# Reading substitutions in a minibinder for KapD

The starting design is a 72-residue minibinder whose second helix lies across loops and helices of the bacterial sporulation inhibitor KapD. Every structure and outcome here is computed, and none has been measured in an experiment.

KapD sequence: MHKYQYAVILDFESTCDDIQQLRPQEVIEFPSVLLSLETGDVVDEFEKFVRPHHHPTLTEFCRKLTSIRQCDVDDADSFPQVMQQHLNWLLEHGVSESNGLIVTCGDWDLGTMMPAQCRATVPPIAEIPLIYSRWQNIKRAFCKVLNTRKAPGMAGMLKELNLPLTGRHHRGIDDCRNISTLYQVLIERGATVEATKEVGTSVYSR

Starting binder: QSDAERRERLLERMRRILRKMRELARRIRDNEARAASSGDDSDRILDDNDNDIEFYNILVAAFKMLMEELFQ

Here is the predicted structure of the unmutated complex.
């Protein structure tokens, strides 16, 4: 049996463009869905936009893809403020690294984007909070339950399990809601709640 | 603007995206090979590769949006 009482679904949205890679890429939506693993229910949602520093004007492509408007990010707190608000939200629910496990779709959010964002923050965040250093990649759980070598993206996993895609794909909070549904179904089908990736907290050793 | 001009502009953007996707796919394969044979640079090479994979996925999304627009 697993030791976790909560699953913390997380799925960043970031600045992007279809003509060139933005360097640095920056988080613009920090959404999360909190699942009780005891009851199987959604306990709460966290939804905050993030103000990008290096590329403050969203591209037309980014706005179209994510449905995030310029005014949403112009009025938003910075990444360090929003990350602290997310940590406070977890604490208010009694969630810590000892009883909660972050669940992502792929390794990019916490393996690549989080450290890149922390390095890009002014001043840089050198140490990433411990709760973000260990997660379950839902694609790995999908592979184990369905006995396959590779998982498709979120939309493909939903389709393969005959689950509807609800809300707006590429809007982070809606993606978190869909990933939450996917995760609940995988647990019902015997997925183990376990970390699939663990990294150091230093942004420079990742 | 005529429908023919609109469709040609969409097709040209889609061709450019496919060329970028092919370039990215090649670079991802090359970097995977380089990282396997590298010591100290392996982490930096793999960080760049993850960014290229993310950009590839962005271009897939862009291509799908243009396809939908083309068939409206």
């Amino acid at each position: 049996m697993h030791k976790y009482q909560y699953a913390v679904i997380l799925d960043f949205e970031s600045t992007c463009d279809d003509i060139q890679q933005l360097r640095p890429q920056e988080v613009i939506e920090f959404p999360s869905v909190l699942l009780s693993l005891e009851t199987g229910d959604v306990v709460d949602e966290f939804e905050k936009f993030v103000r990008p520093h290096h590329h403050p004007t969203l591209t037309e492509f980014c706005r179209k893809l994510t449905s995030i408007r310029q005014c949403d990010v112009d009025d938003a707190d910075s990444f360090p403020q929003v990350m602290q608000q997310h940590l406070n939200w977890l604490l208010e629910h009694g969630v810590s690294e000892s009883n909660g496990l972050i669940v992502t779709c792929g390794d990019w959010d916490l393996g690549t984007m989080m450290p890149a964002q922390c390095r890009a923050t002014v001043p840089p965040i050198a140490e990433i909070p411990l709760i973000y250093s260990r997660w379950q990649n839902i694609k790995r759980a999908f592979c184990k339950v369905l006995n396959t070598r590779k998982a498709p993206g979120m939309a493909g996993m939903l389709k393969e399990l005959n689950l509807p895609l609800t809300g707006r794909h590429h809007r982070g909070i809606d993606d978190c809601r869909n990933i939450s549904t996917l995760y609940q179904v995988l647990i019902e089908r015997g997925a183990t709640v376990e970390a699939t990736k663990e990294v150091g907290t230093s942004v420079y050793s990742r | 603007q005529s429908d023919a001009e609109r469709r040609e502009r969409l097709l040209e953007r889609m061709r450019r995206i496919l060329r970028k996707m092919r370039e990215l796919a090649r670079r991802i394969r090359d970097n995977e090979a380089r990282a396997a044979s590298s010591g100290d640079d392996s982490d930096r090479i793999l960080d760049d590769n993850d960014n290229d994979i993310e950009f590839y996925n962005i271009l897939v999304a862009a291509f799908k949006m243009l396809m939908e627009e083309l068939f409206q």

Along the second helix, binder D50 and N51 hydrogen-bond to KapD T112 and Q21, while E54 rests against KapD W108. Binder F55, I58, L59, A62 and M65 form a nonpolar stripe running from KapD Q20 and Q21, past C16 and D18, to F61, K64 and L65. From the first helix, binder R13 makes a salt bridge with KapD D18.

All substitutions are in the binder. Each mutant is made from and compared with the parent, meaning the best design so far.

## 1. K20V, D47N and D52V

Binder K20, in the first helix, has no lasting target contact, while D47 and D52 only graze KapD R206 and Q21, respectively. What happens when all three lose their charge?

Prediction: Binding is essentially unchanged, and the parent stays. Neither valine makes a steady contact, and N47 just brushes KapD T112 and R206. These side chains probably contribute little in this parent.

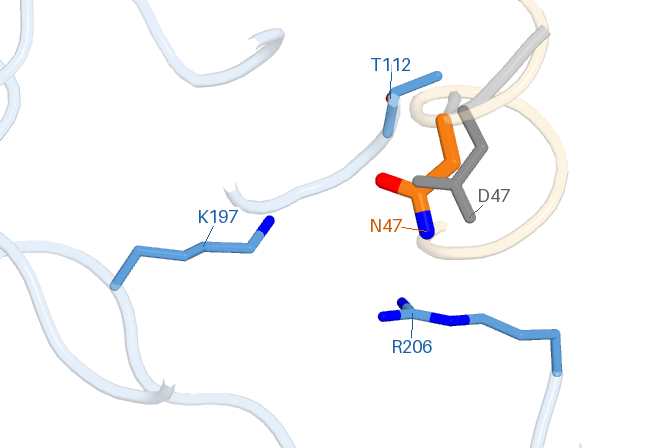
D47N near KapD T112, K197 and R206, with the old binder laid onto the new pose, the old side chain in gray, the new one in orange and target residues in blue. These views use one predicted model apiece and draw its polar contacts as dashes; the text follows the consensus of the predictions, so the two can differ.

## 2. D48L, E54H and A62V

Binder D48 has no steady partner, E54 rests against KapD W108, and A62 sits against KapD D18 and F61. How does this trio fare?

Prediction: Binding is reduced, so the mutant is dropped. L48 finds no partner, H54 keeps KapD W108, and V62 keeps only KapD F61. Binder N51 trades its bond to KapD Q21 for contact with T112, and I58 loses KapD C16. The helix may sit differently, though no single substitution can be blamed.

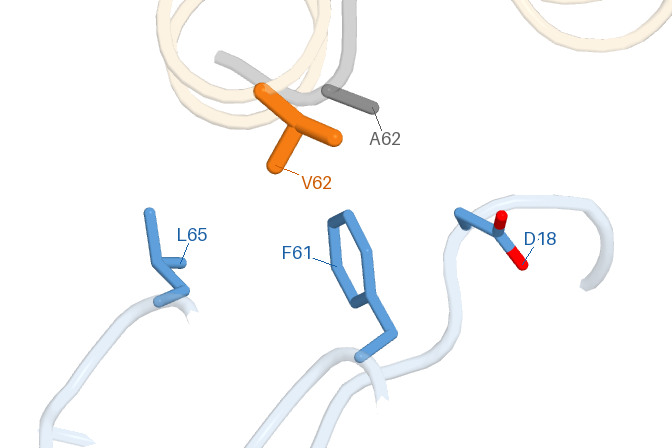
A62V beside KapD D18, F61 and L65.

## 3. D48Y, N51S and F55S

Binder D48 lacks a stable contact, N51 makes a backbone hydrogen bond with KapD Q21, and F55 lies against KapD Q20 and Q21. What do a tyrosine and two serines do?

Prediction: The parent stays, because binding is reduced. Y48 and S55 have no steady contacts, and S51 only skims KapD W108 and T112. Binder D50 now presses against the like-charged KapD D107. Losing hold of the target's Q20–Q21 loop is a plausible cause.

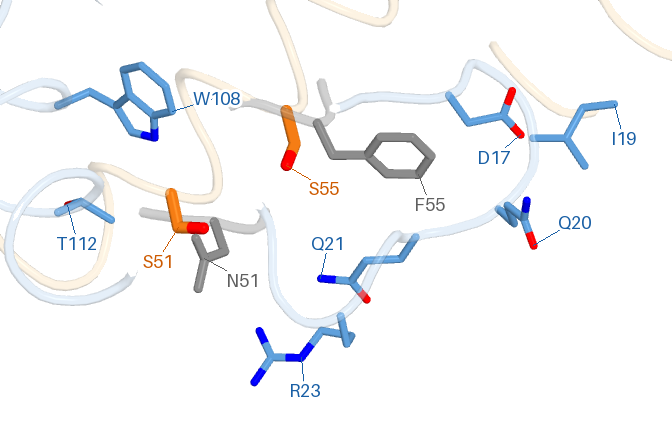
N51S and F55S, with KapD Q20, Q21, W108 and T112.

## 4. N51S, D52S and F55L

Binder N51 bonds to KapD Q21, D52 grazes it, and F55 covers both it and Q20. How does this loop respond to two serines and a leucine?

Prediction: Binding is greatly reduced, and the mutant is discarded. It cannot be placed reliably on the target, so its contacts are unknown. Leucine is nonpolar but lacks a flat ring, which may matter here, although the serines could also be responsible.

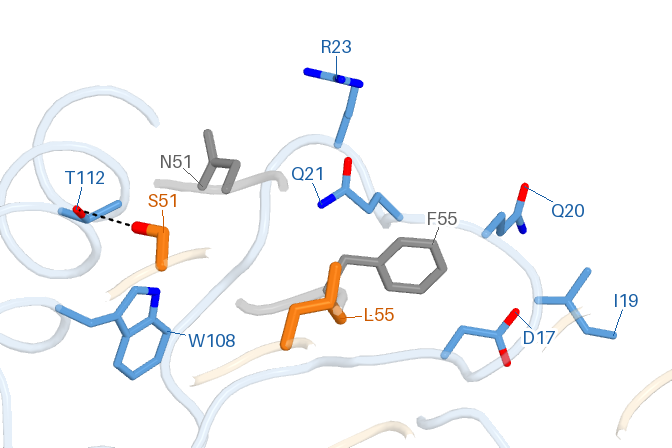
F55L and N51S, with KapD D17, I19, Q20 and Q21.

## 5. R27K and L59P

Binder R27 reaches lightly from the first helix to KapD Q21, and L59 leans against KapD D18. What follows from lysine and proline in their places?

Prediction: A large reduction in binding leaves the parent in place. No dependable bound arrangement emerges. Proline is the likelier culprit, since it cannot donate the backbone hydrogen bond a helix needs, but the pair is not separated.

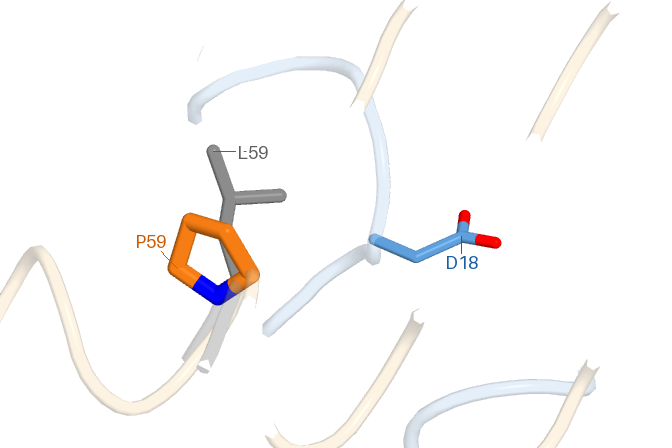
L59P beside KapD D18.

## 6. N51I and I58N

Binder N51 has its backbone bond with KapD Q21, and I58 nestles against KapD C16 and F61. What if the polar and nonpolar side chains trade places?

Prediction: Binding is reduced, and the swap is not kept. I51 retains the bond and adds contact with KapD T112, while N58 touches KapD F61 but loses C16. An amide probably suits this nonpolar spot less well than isoleucine.

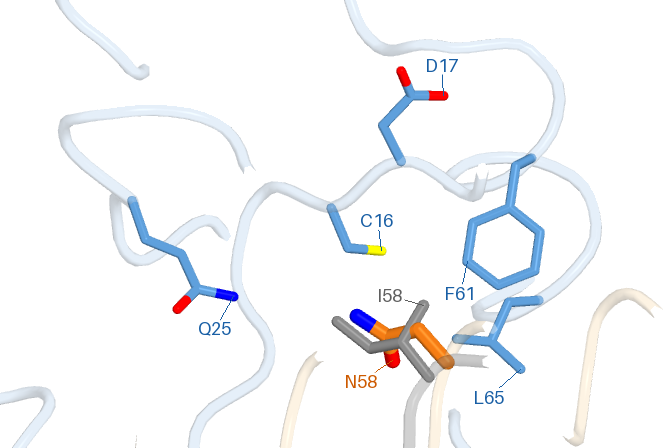
I58N among KapD C16, D17, Q25, F61 and L65.

## 7. D50N and A61I

Binder D50 hydrogen-bonds to KapD T112, and binder A61 is just within reach of KapD L65 and H170. What comes of neutralizing one and enlarging the other?

Prediction: Binding is improved, and this mutant becomes the parent. Both new residues touch their predecessors' partners only lightly, the T112 hydrogen bond is gone, and binder R27 approaches the like-charged KapD R23. These contacts do not explain the gain. Removing an acid that can approach KapD D107 might help, as might extra nonpolar surface.

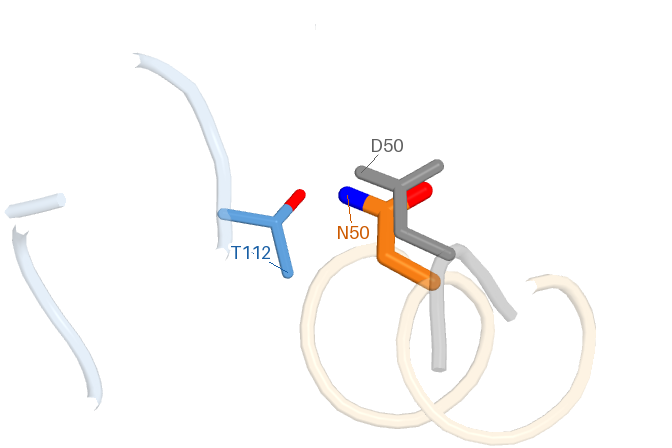
D50N beside KapD T112.

## 8. N50V

Binder N50 makes only glancing contact with KapD T112. How does valine compare?

Prediction: With valine, binding is reduced, so N50 stays. The contact with KapD T112 remains faint and offers no explanation. A neutral polar group may suit this edge of the interface better than a branched nonpolar one.

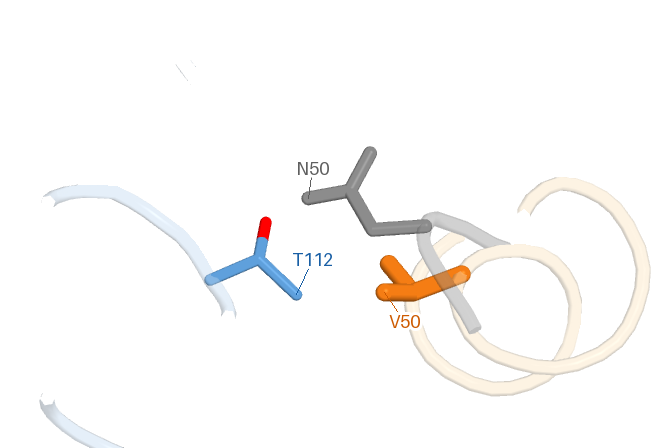
N50V beside KapD T112.

## 9. I61M and M65L

Binder I61 grazes KapD L65 and H170, while binder M65 spans KapD F61, K64 and L65. What does reshaping these nonpolar side chains do?

Prediction: Binding is reduced, and neither substitution is kept. Binder M61 sits more firmly against KapD L65 and H170, but the leucine at binder position 65 reaches only KapD F61. Binder D52 loses a hydrogen bond to KapD Q21, and R27 leaves KapD R23. The lost reach of M65 may outweigh the added contact.

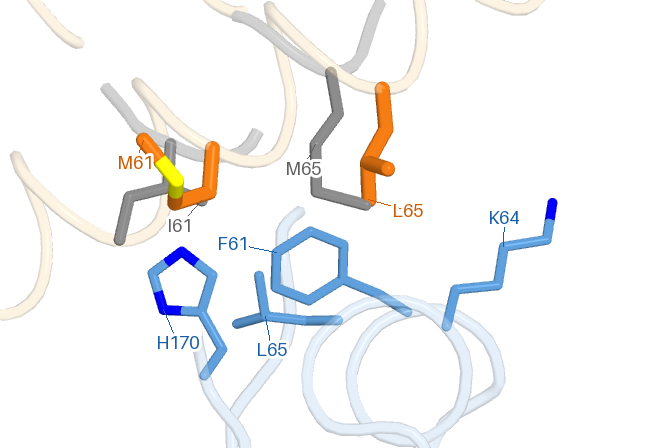
M65L and I61M, with KapD F61, K64, L65 and H170.

## 10. N51K

Binder N51 holds KapD Q21 through a backbone hydrogen bond. What is the effect of a longer, positive side chain?

Prediction: Improved binding makes this mutant the new parent. K51 keeps the bond but lies near KapD R119, another positive charge, so the contacts do not account for the result. Lysine favors helices more than asparagine does, which may steady this stretch.

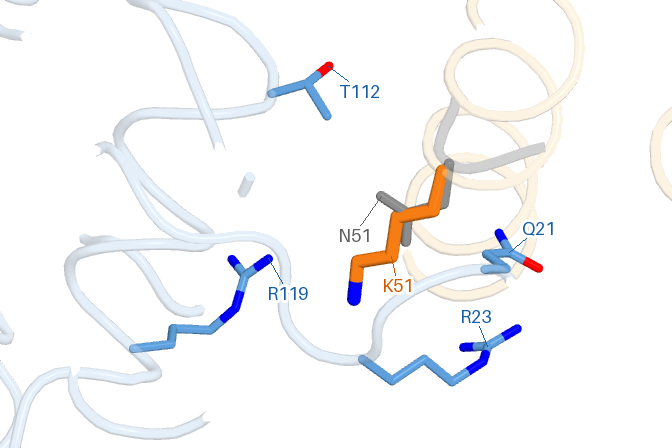
N51K among KapD Q21, R23, T112 and R119.

## 11. L59H

Binder L59 lies against KapD D18. How does a polar ring fare beside this acid?

Prediction: Binding is sharply reduced, and L59 stays. H59 forms a hydrogen bond to the backbone of KapD D18 in place of leucine's close fit. That fit appears to be worth more than the new bond.

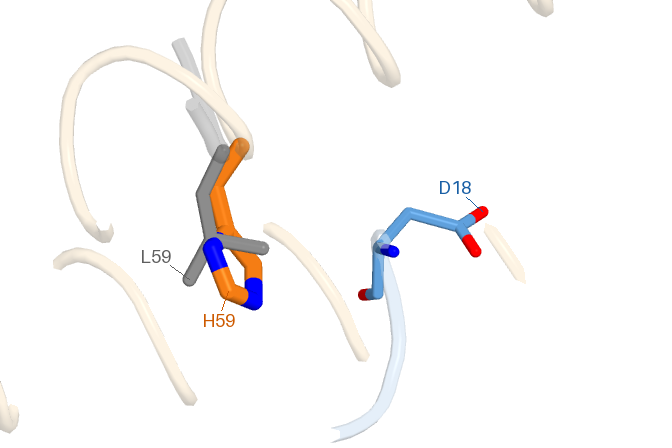
L59H beside KapD D18.

## 12. D47N, I58A and L59K

In this parent, binder D47 forms a salt bridge with KapD R119. I58 meets KapD C16 and F61, and L59 meets D18. What happens when all three change?

Prediction: The mutant is set aside with greatly reduced binding and no trustworthy placement. Lysine could in principle pair with KapD D18, but the combination removes a charge pair and two central nonpolar side chains, any of which could matter.

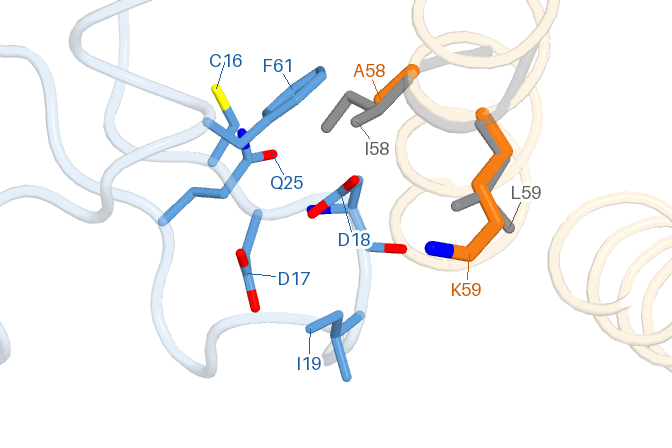
I58A and L59K laid onto the earlier design's pose, with KapD C16, D17, D18 and F61.

## 13. F55N and A62I

Binder F55 covers KapD Q20 and Q21, and A62 sits against KapD F61. What results from shrinking the first and enlarging the second?

Prediction: Binding is strongly reduced, so the parent continues. The bound position is too uncertain to read. Asparagine may leave the loop uncovered, isoleucine may crowd KapD F61, or both.

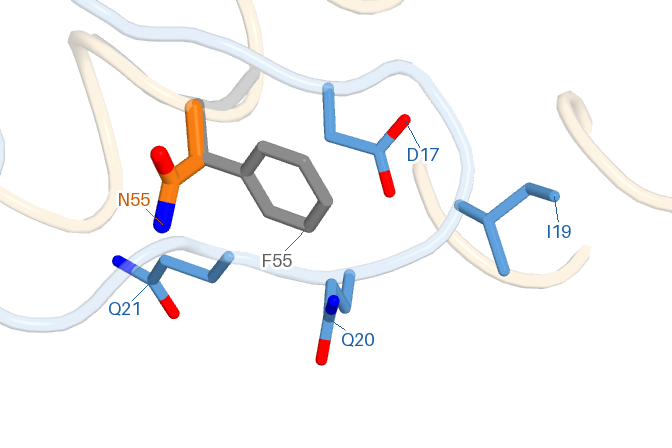
F55N laid onto the earlier design's pose, with KapD D17, I19, Q20 and Q21.

## 14. F55S, M65Y and E69Y

Binder F55 rests against KapD Q20 and Q21, M65 spans KapD F61, K64 and L65, and E69 forms a salt bridge with that K64. What if aromatic bulk moves toward the end of the helix?

Prediction: Binding is reduced by a wide margin, and nothing carries forward. The model settles on no convincing complex. Losing the ring at binder position 55 fits earlier setbacks, but the lost methionine and salt bridge may also contribute.

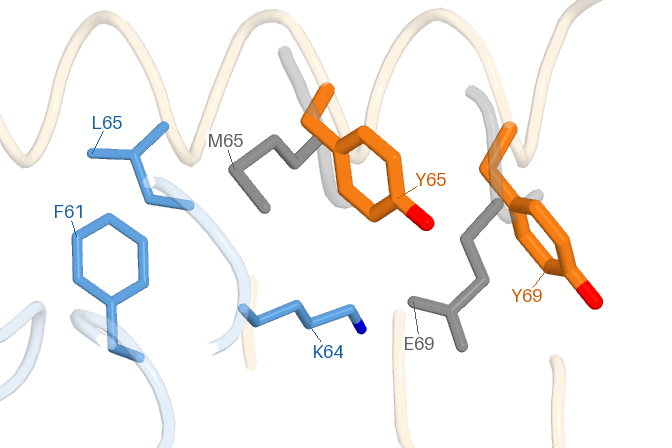
M65Y and E69Y laid onto the earlier design's pose, with KapD F61, K64 and L65.

## 15. I58L

Binder I58 fits against KapD C16 and F61. What difference does its isomer make?

Prediction: Binding is greatly reduced, so isoleucine stays. L58 touches the same partners, yet the salt bridge from binder D47 to KapD R119 disappears. Leucine branches farther from the backbone and may shift how the helix sits, suggesting that shape matters here as well as nonpolar character.

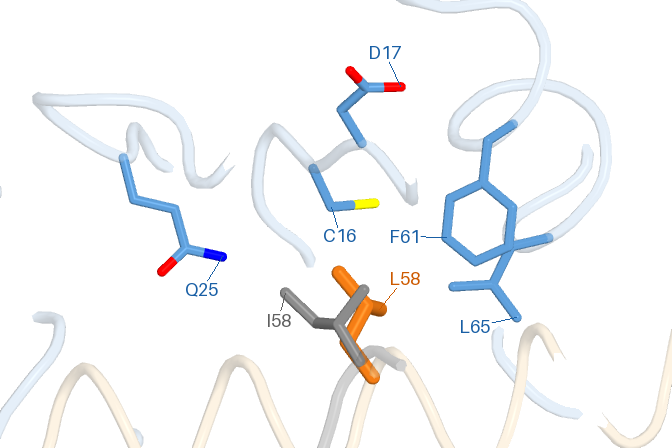
I58L among KapD C16, D17, Q25, F61 and L65.

## 16. D43I, E54N and F55Y

Binder D43 has no lasting contact, E54 rests against KapD W108, and F55 lies over KapD Q20 and Q21. What do isoleucine, asparagine and tyrosine bring?

Prediction: Binding is improved, and all three are kept. I43 brushes KapD R206, while N54 retains KapD W108 and hydrogen-bonds to Q25. Y55 keeps the ring contacts and adds hydrogen bonding to the backbone of KapD D17 and Q20. Adding polar bonds while preserving the fit probably helps, though individual shares are unknown.

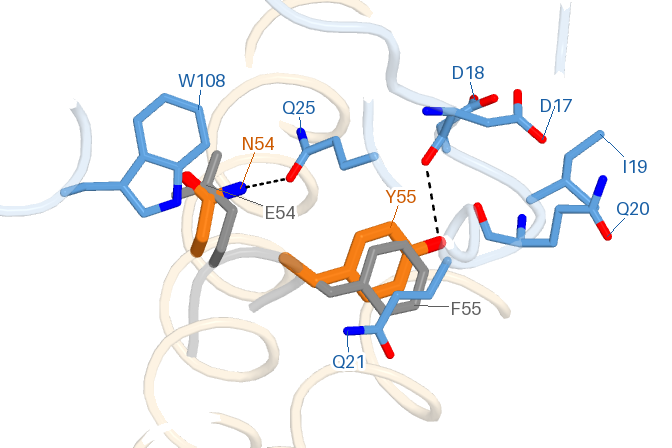
F55Y and E54N, with KapD D17, Q20, Q21, Q25 and W108.

## What KapD wants from a binder

The best design carries D43I, D50N, N51K, E54N, F55Y and A61I. Its modelled interface is confident, and its predicted binding is much improved over the start.

Final binder: QSDAERRERLLERMRRILRKMRELARRIRDNEARAASSGDDSIRILDDNNKDINYYNILVIAFKMLMEELFQ

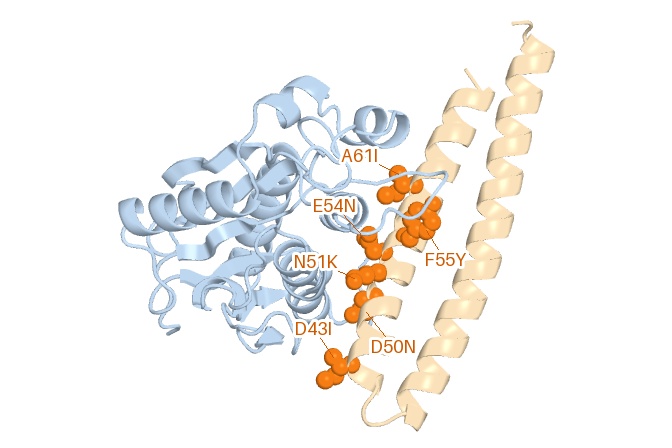
The final complex, with KapD in pale blue, the binder in pale orange and side chains that differ from the start as orange spheres.

The predictions favor a closely fitted stripe along the binder's second helix. Position 55 suits an aromatic ring over KapD Q20 and Q21, with tyrosine also bonding to the loop backbone. The clearest preferences are isoleucine at 58, against KapD C16 and F61, and leucine at 59, against KapD D18. Combined substitutions suggest keeping a small alanine at binder position 62 and a long methionine at 65, over the target's F61 helix.

Beside this stripe, the predictions favor binder N50 near KapD T112, K51 by Q21 and, less certainly, N54 between Q25 and W108. Salt bridges frame the interface, joining binder R13, D47 and E69 to KapD D18, R119 and K64, respectively.

The predictions argue against removing the ring at binder position 55, putting proline in the contact helix, trading L59 for a polar residue, or treating leucine and isoleucine as interchangeable at 58.